# Substitutions in an antibody Fv modelled against a Kingella oralis antitoxin

The binder covers a largely helical surface of the Xre-family antitoxin from Kingella oralis, together with neighbouring loops. Alanine and valine side chains form a nonpolar patch on this surface, bordered by acidic and basic residues.

Target sequence: MATRKATMPPLKPIRNEAEYRAALAVLSRFFDSNPDAASQESSDYHEALAALVEQYEAAHYPINDRP

Starting Fv sequence: VH: QVQLVQSGAEVKKPGSSVKVSCKASGGSISDDLISWVRQAPGQGLEWMGWILPSLGLANYAQKFQGRVIITADESSNTAYMELNSLKSEDTAVYYCAKHYKEYKGRSGIPEYDGMDIWGQGTMVTVSS VL: DIVLTQTPLSLPVSLGDQASISCRSSQSLVSSSGNTYLHWYLQKPGQSPKLLIYKVSNRFSGVPDRFSGSGSGTDFTLKISRVEAEDLGVYFCSQDLGLLPFTFGAGTKLELK

Modelled complex:
Amino acid sequence: MATRKATMPPLKPIRNEAEYRAALAVLSRFFDSNPDAASQESSDYHEALAALVEQYEAAHYPINDRP
Amino acid sequence: QVQLVQSGAEVKKPGSSVKVSCKASGGSISDDLISWVRQAPGQGLEWMGWILPSLGLANYAQKFQGRVIITADESSNTAYMELNSLKSEDTAVYYCAKHYKEYKGRSGIPEYDGMDIWGQGTMVTVSS
Amino acid sequence: DIVLTQTPLSLPVSLGDQASISCRSSQSLVSSSGNTYLHWYLQKPGQSPKLLIYKVSNRFSGVPDRFSGSGSGTDFTLKISRVEAEDLGVYFCSQDLGLLPFTFGAGTKLELK
Repeated sequence: MATRKATMPPLKPIRNEAEYRAALAVLSRFFDSNPDAASQESSDYHEALAALVEQYEAAHYPINDRP
Repeated sequence: QVQLVQSGAEVKKPGSSVKVSCKASGGSISDDLISWVRQAPGQGLEWMGWILPSLGLANYAQKFQGRVIITADESSNTAYMELNSLKSEDTAVYYCAKHYKEYKGRSGIPEYDGMDIWGQGTMVTVSS
Repeated sequence: DIVLTQTPLSLPVSLGDQASISCRSSQSLVSSSGNTYLHWYLQKPGQSPKLLIYKVSNRFSGVPDRFSGSGSGTDFTLKISRVEAEDLGVYFCSQDLGLLPFTFGAGTKLELK
């Protein structure tokens, strides 16, 4: 029987400003801490969340440049 | 003000599972950070994980990884914690708690601080 | 994980005494943005914990001003200027620096002599 690794829940698209602001709050805490000490799984998950945030920003804040 | 009401006490056998509910009233928890914390009899507090319901985002303490599932149902304003493969060491009071959501500056981006609203606790007893 | 060490584990007092509880962290709790994520809770017998102080020194709403928090980096102190009967119980420090993992100190029981 194959052993399944515990994983983070699947991410979903950001749909509105409240979700966007909540995602920013989570990312801020992760990147404000010592992200180099985080597990690879945690780091990959937060980078995926960051990509979803960037996607939302591109659709809703085109003149508000990001990275 | 948000209030958190938890499901009733449970007696379980080793190897079974328990699912504790945490229903919120007086405000939505969709954009709140909700933690689960347990306390074995006569012992201190132990954080298990959190959920942010609107994002479907949950994180667990390493100790519980693979045994705990934290979920939420936004339509019923209820968070859940399921703990599998129960052992006698899992006998504890289980709390849900909402983090204080502080807004500093003008961005509208919240900061999640300490846990300001706690449920009443759910005693789970695991005995043969 | 970040370990929080509380001292003392038991603190017998008389009403009216000043009380001081220490919490020491195994690593700095200061984020790169300058916030320090150390919180204090009181748990009275038979009750859920209650938030007293968040981010070192901020008294939560409704908390009397006889409670004060201080400290920096790794060393933190909760003080009660004049202990009242309703202050008896177990005090926990906690940290949530990166939102994963959260940890608690072992607790300090404030009790009558």

Residues are numbered sequentially along each chain, rather than by an antibody convention. All structures and binding outcomes here are computed predictions, with no affinity measurements behind them. Each step modifies the best design so far, called the reference, and is compared with it.

## 1. Light-chain S31K

The predicted result of light-chain S31K is a large setback. Ser31 in CDR-L1 rests against target Asp32, whereas the lysine variant cannot be placed reliably on the target. Lysine offers a complementary charge, but its length may be unsuitable at such close range. Ser31 is retained.

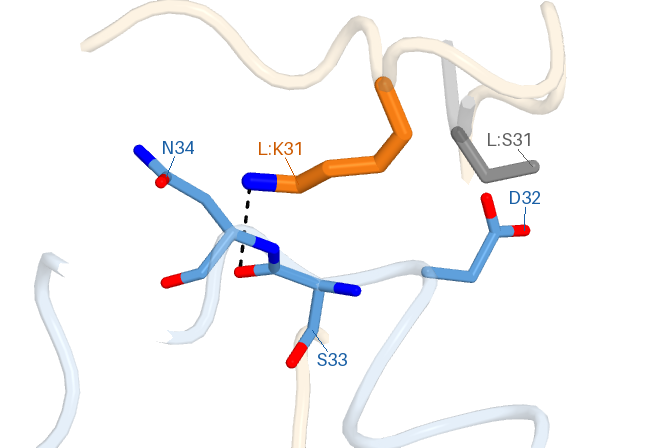
Light-chain S31K near target Asp32, Ser33 and Asn34, with the old side chain gray, the new one orange and target residues blue. Each close-up shows one of several predicted models, with close polar atoms joined by dashes; the text follows the consensus of the predictions, so the two can differ.

## 2. Light-chain L97I and L99F

Carrying light-chain L97I and L99F, the binder is predicted to interact more weakly than the reference. In CDR-L3, the backbone of Leu97 hydrogen-bonds to target Arg29, which Ile97 only grazes. Position 99 exchanges a marginal contact with target Val26 for packing against target Phe30, and heavy-chain Asp31 gains contact with target Ala18. The lost hydrogen bond may outweigh these gains, although neither substitution is isolated. Both are discarded.

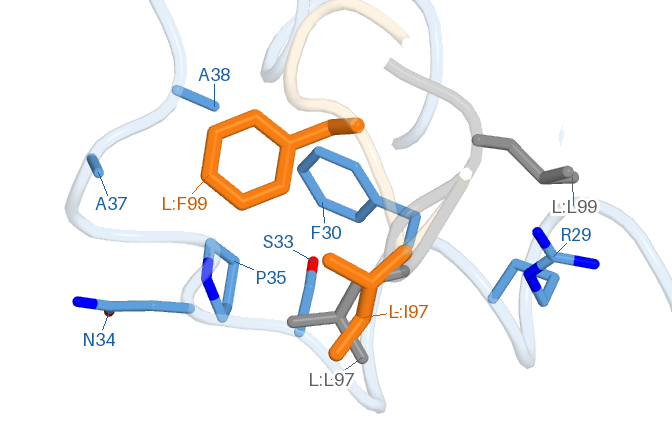
Light-chain L97I and L99F near target Arg29, Phe30 and Ser33, with the old binder superimposed on the new pose.

## 3. Heavy-chain P110R

Heavy-chain P110R, placed in the reference, appears highly unfavorable to modelled binding. Pro110 in CDR-H3 lies against target Arg21 and Ala25, and no dependable binding mode emerges after its replacement. Arginine plausibly loosens the loop while bringing like charges together. The reference stands.

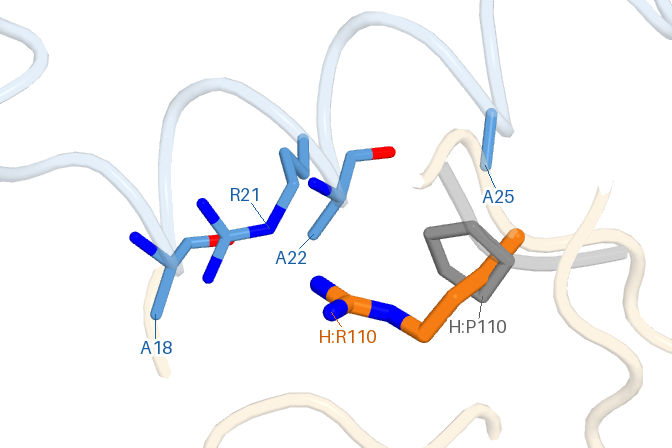
Heavy-chain P110R overlaid on the earlier pose, near target Arg21, Ala22 and Ala25.

## 4. Heavy-chain L55Y and light-chain S31N

For heavy-chain L55Y with light-chain S31N, the prediction is a major setback. Leu55 in CDR-H2 covers target Glu19, Ala22 and Ala23, while light-chain Ser31 meets target Asp32. The variant's orientation is uncertain. Both replacements are larger and could crowd the interface, but their effects cannot be separated. Neither is kept.

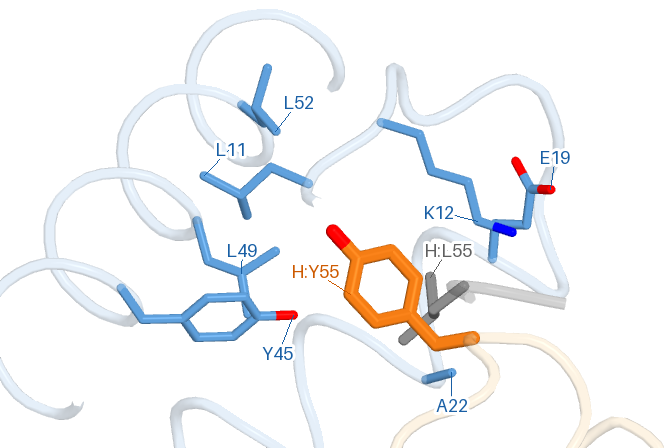
Heavy-chain L55Y near target Lys12, Glu19, Ala22 and Tyr45.

## 5. Light-chain S33R

With light-chain S33R, the computed interaction is far weaker than that of the reference. Ser33 in CDR-L1 hydrogen-bonds to target Asp32, and the arginine variant yields no well-defined complex. As in step 1, a long cationic side chain seems a poor replacement for a small hydroxyl group, even beside an aspartate. The serine stays.

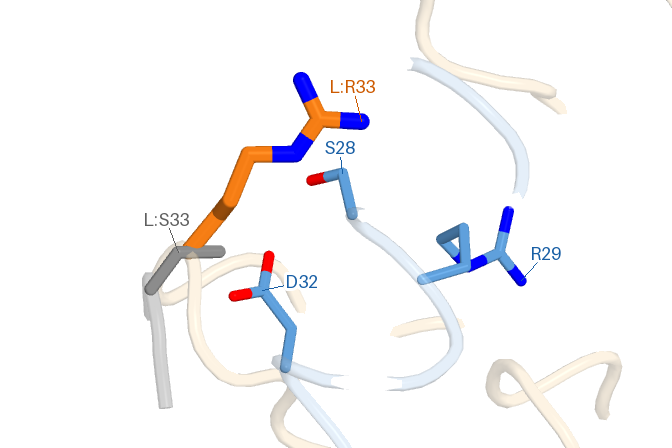
Light-chain S33R overlaid on the earlier pose, near target Ser28, Arg29 and Asp32.

## 6. Heavy-chain Y112S and light-chain S31D

Together, heavy-chain Y112S and light-chain S31D seem strongly unfavorable to predicted binding. Tyr112 in CDR-H3 contacts target Ala25 and hydrogen-bonds through its backbone to target Arg29. The variant has no trustworthy placement. Removing the ring may leave a gap, and the new aspartate may repel target Asp32, so either could be responsible. Both are dropped.

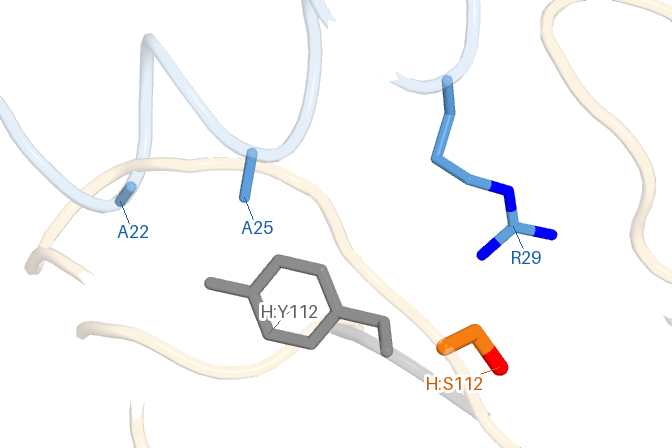
Heavy-chain Y112S overlaid on the earlier pose, near target Ala22, Ala25 and Arg29.

## 7. Heavy-chain S54N and light-chain Y37W

The computed result of heavy-chain S54N with light-chain Y37W is an improvement. Ser54 in CDR-H2 only brushes target Lys12, Arg15 and Glu19, whereas Asn54 settles against that glutamate. In CDR-L1, Trp37 preserves the tyrosine's packing against target Arg29. The amide's longer reach may help, as may a broader aromatic face beside the arginine, but the gain cannot be assigned to either alone. Both enter the reference.

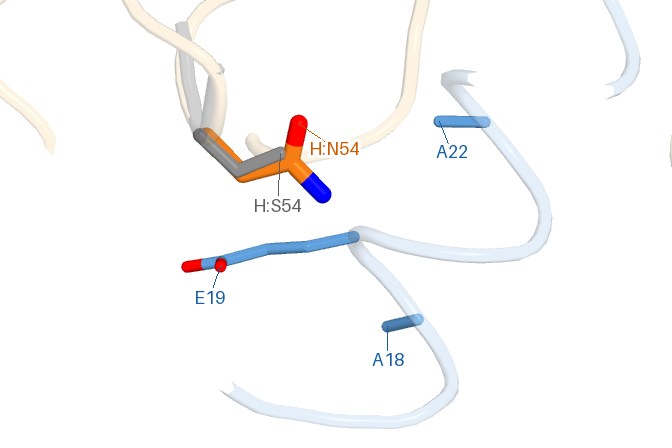
Heavy-chain S54N near target Ala18, Glu19 and Ala22.

## 8. Heavy-chain L57N and light-chain D96N

Bearing heavy-chain L57N and light-chain D96N, the Fv is expected to bind much more weakly than the reference. Leu57 in CDR-H2 sits against target Val26 and Tyr45. Asp96 in CDR-L3 holds target Arg29 through a salt bridge and a backbone hydrogen bond. The pair removes both a hydrophobic side chain and a negative charge, and either loss could explain why no convincing complex results. The reference is unchanged.

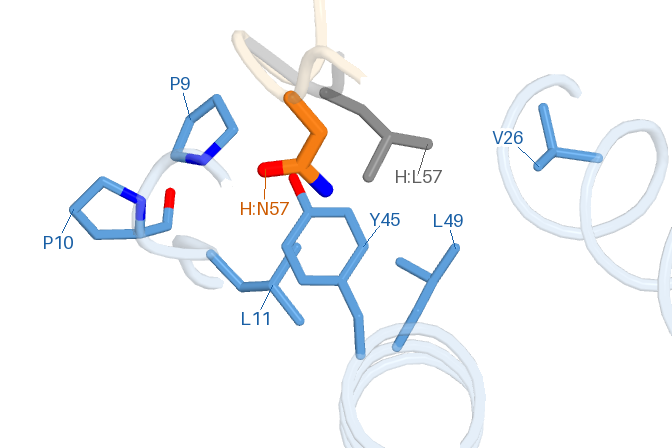
Heavy-chain L57N overlaid on the earlier pose, near target Pro9, Val26 and Tyr45.

## 9. Heavy-chain S107T

Introduced into the reference, heavy-chain S107T appears very unfavorable to computed binding. Ser107 in CDR-H3 makes a backbone hydrogen bond to target Arg21, while the variant's position is unresolved. Threonine could make the same bond, so the contacts do not explain the result, although its branching might alter the loop's conformation. Ser107 remains.

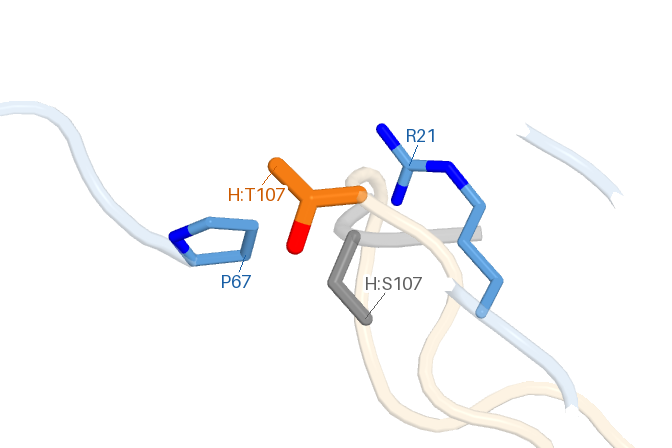
Heavy-chain S107T overlaid on the earlier pose, near target Arg21 and Pro67.

## 10. Heavy-chain L52W and light-chain L100F

Heavy-chain L52W with light-chain L100F amounts to a large predicted setback. Leu52 in CDR-H2 rests on target Ala22, and Leu100 in CDR-L3 scarcely reaches target Ser42. With both aromatic replacements, the Fv cannot be positioned with confidence. Excess bulk at one or both sites is a plausible cause, and both leucines are retained.

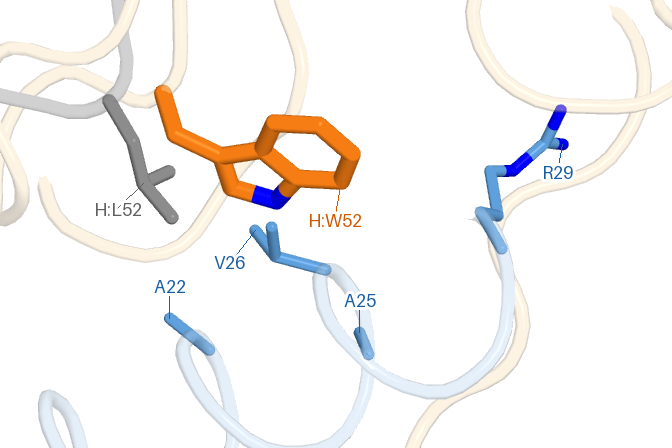
Heavy-chain L52W near target Ala22, Ala25, Val26 and Arg29.

## 11. Heavy-chain I109Q and light-chain D96E

Carrying heavy-chain I109Q and light-chain D96E, the binder forms a far weaker modelled interaction than the reference. Ile109 in CDR-H3 spans target Arg21, Leu24 and Ala25, of which glutamine retains only Leu24. Light-chain Glu96 keeps the backbone hydrogen bond to target Arg29 but loses the salt bridge, suggesting that this pairing depends on length as well as charge. Either loss may contribute, and neither substitution is adopted.

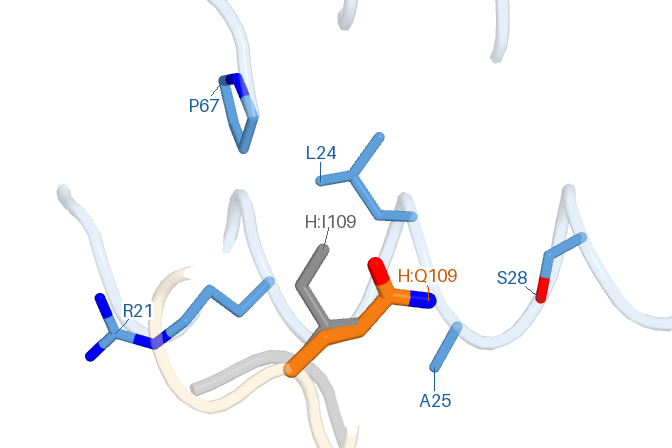
Heavy-chain I109Q near target Arg21, Leu24 and Ala25.

## 12. Heavy-chain L55H

Heavy-chain L55H seems markedly unfavorable to predicted binding. Leucine's packing against target Glu19, Ala22 and Ala23 gives way to a poorly determined complex. This site probably suits an aliphatic side chain better than a rigid, more polar ring, a reading also consistent with the tyrosine in step 4. Leu55 is kept.

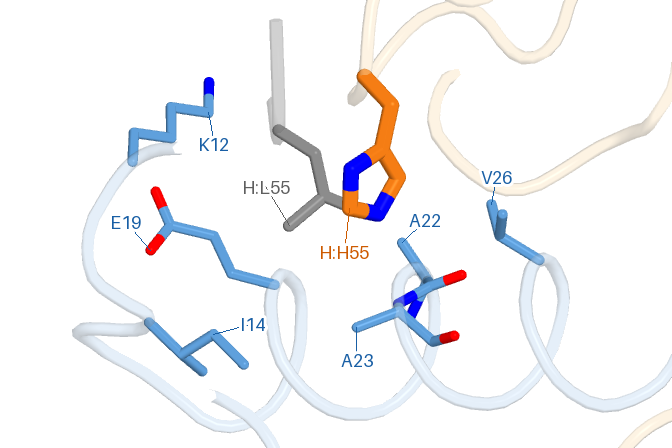
Heavy-chain L55H near target Glu19, Ala22 and Ala23.

## 13. Light-chain S32K

For light-chain S32K, the modelled outcome is a severe setback. Ser32 in CDR-L1 hydrogen-bonds to target Asp32, including a link between the two backbones. The variant adopts a different pose, in which the lysine lies against target Phe30, Phe31 and Pro35 and hydrogen-bonds to target Ser33 and the backbone of target Asn34. These contacts apparently fail to compensate for the original arrangement. The reference stands.

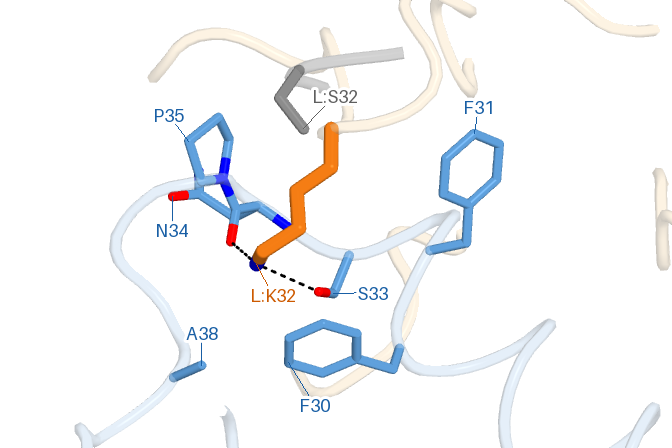
Light-chain S32K near target Phe30, Phe31, Ser33, Asn34 and Pro35, with the old binder superimposed on the new pose.

## 14. Light-chain P101L

With light-chain P101L, the predicted interaction is stronger than that of the reference. Neither proline nor leucine at this CDR-L3 position makes a persistent target contact. However, neighbouring Leu100 now meets target Phe30, and heavy-chain framework Tyr60 meets target Thr7. The benefit is presumably indirect, perhaps because releasing proline's backbone constraint lets the loop settle differently. Leu101 joins the reference.

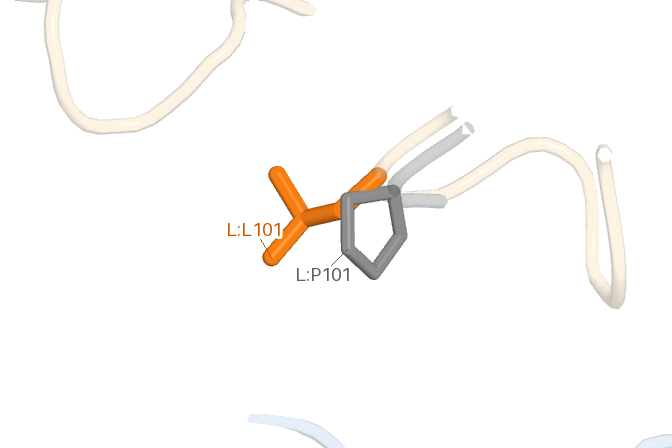
Light-chain P101L, with no target residue near enough to be drawn.

## 15. Light-chain L99Q

Placed in the reference, light-chain L99Q appears strongly unfavorable to computed binding. Leu99 now packs against target Val26 and Arg29, whereas glutamine only skims target Arg29 and Ser33. Heavy-chain Trp50, Asn54 and Tyr60 lose their respective contacts with target Val26, Lys12 and Thr7, although light-chain Ser31 and Ser33 gain hydrogen bonds to target Asp32. The nonpolar leucine may therefore help to seat both chains, and it is retained.

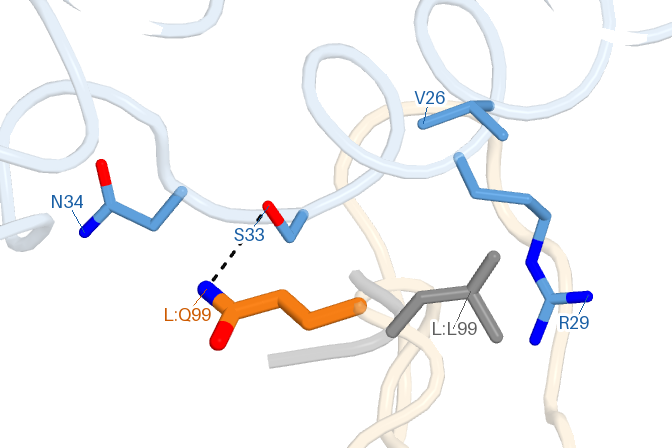
Light-chain L99Q near target Val26, Arg29 and Ser33.

## Final design and interface preferences

The best design is that of step 14, which carries heavy-chain S54N and light-chain Y37W and P101L. It is predicted to bind far better than the starting Fv, and its interface is modelled with confidence.

Final Fv sequence: VH: QVQLVQSGAEVKKPGSSVKVSCKASGGSISDDLISWVRQAPGQGLEWMGWILPNLGLANYAQKFQGRVIITADESSNTAYMELNSLKSEDTAVYYCAKHYKEYKGRSGIPEYDGMDIWGQGTMVTVSS VL: DIVLTQTPLSLPVSLGDQASISCRSSQSLVSSSGNTWLHWYLQKPGQSPKLLIYKVSNRFSGVPDRFSGSGSGTDFTLKISRVEAEDLGVYFCSQDLGLLLFTFGAGTKLELK

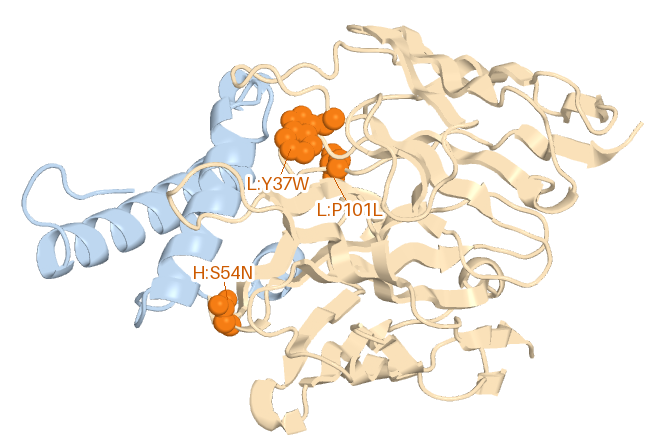
The final complex, with the target pale blue, the binder pale orange and side chains that differ from the start shown as orange spheres.

The predictions favor nonpolar coverage of the target helix from Ala22 to Val26. Heavy-chain Leu52, Leu55, Leu57, Ile109 and Pro110 and light-chain Leu99 supply aliphatic packing, supported by the rings of heavy-chain Trp50 and Tyr112. Target Arg29 appears best served by a short acidic side chain at light-chain 96, an aromatic face at light-chain 37 and backbone hydrogen bonds.

At the margins, the predictions favor compact polar residues: serines at light-chain 31 to 33 near target Asp32, serine at heavy-chain 107 beside target Arg21, and asparagine at heavy-chain 54 beside target Glu19. Away from direct contact, leucine is preferred to proline at light-chain 101. Preferences at heavy-chain 52, 54, 57, 109 and 112 and light-chain 37 and 96 rest on paired substitutions and are less certain.

The models argue against long cationic residues near target Asp32 or at heavy-chain 110, rings in place of heavy-chain Leu52 or Leu55, and polar replacements for the aliphatic residues covering the helix. On this surface, close fit appears to matter more than adding a complementary charge.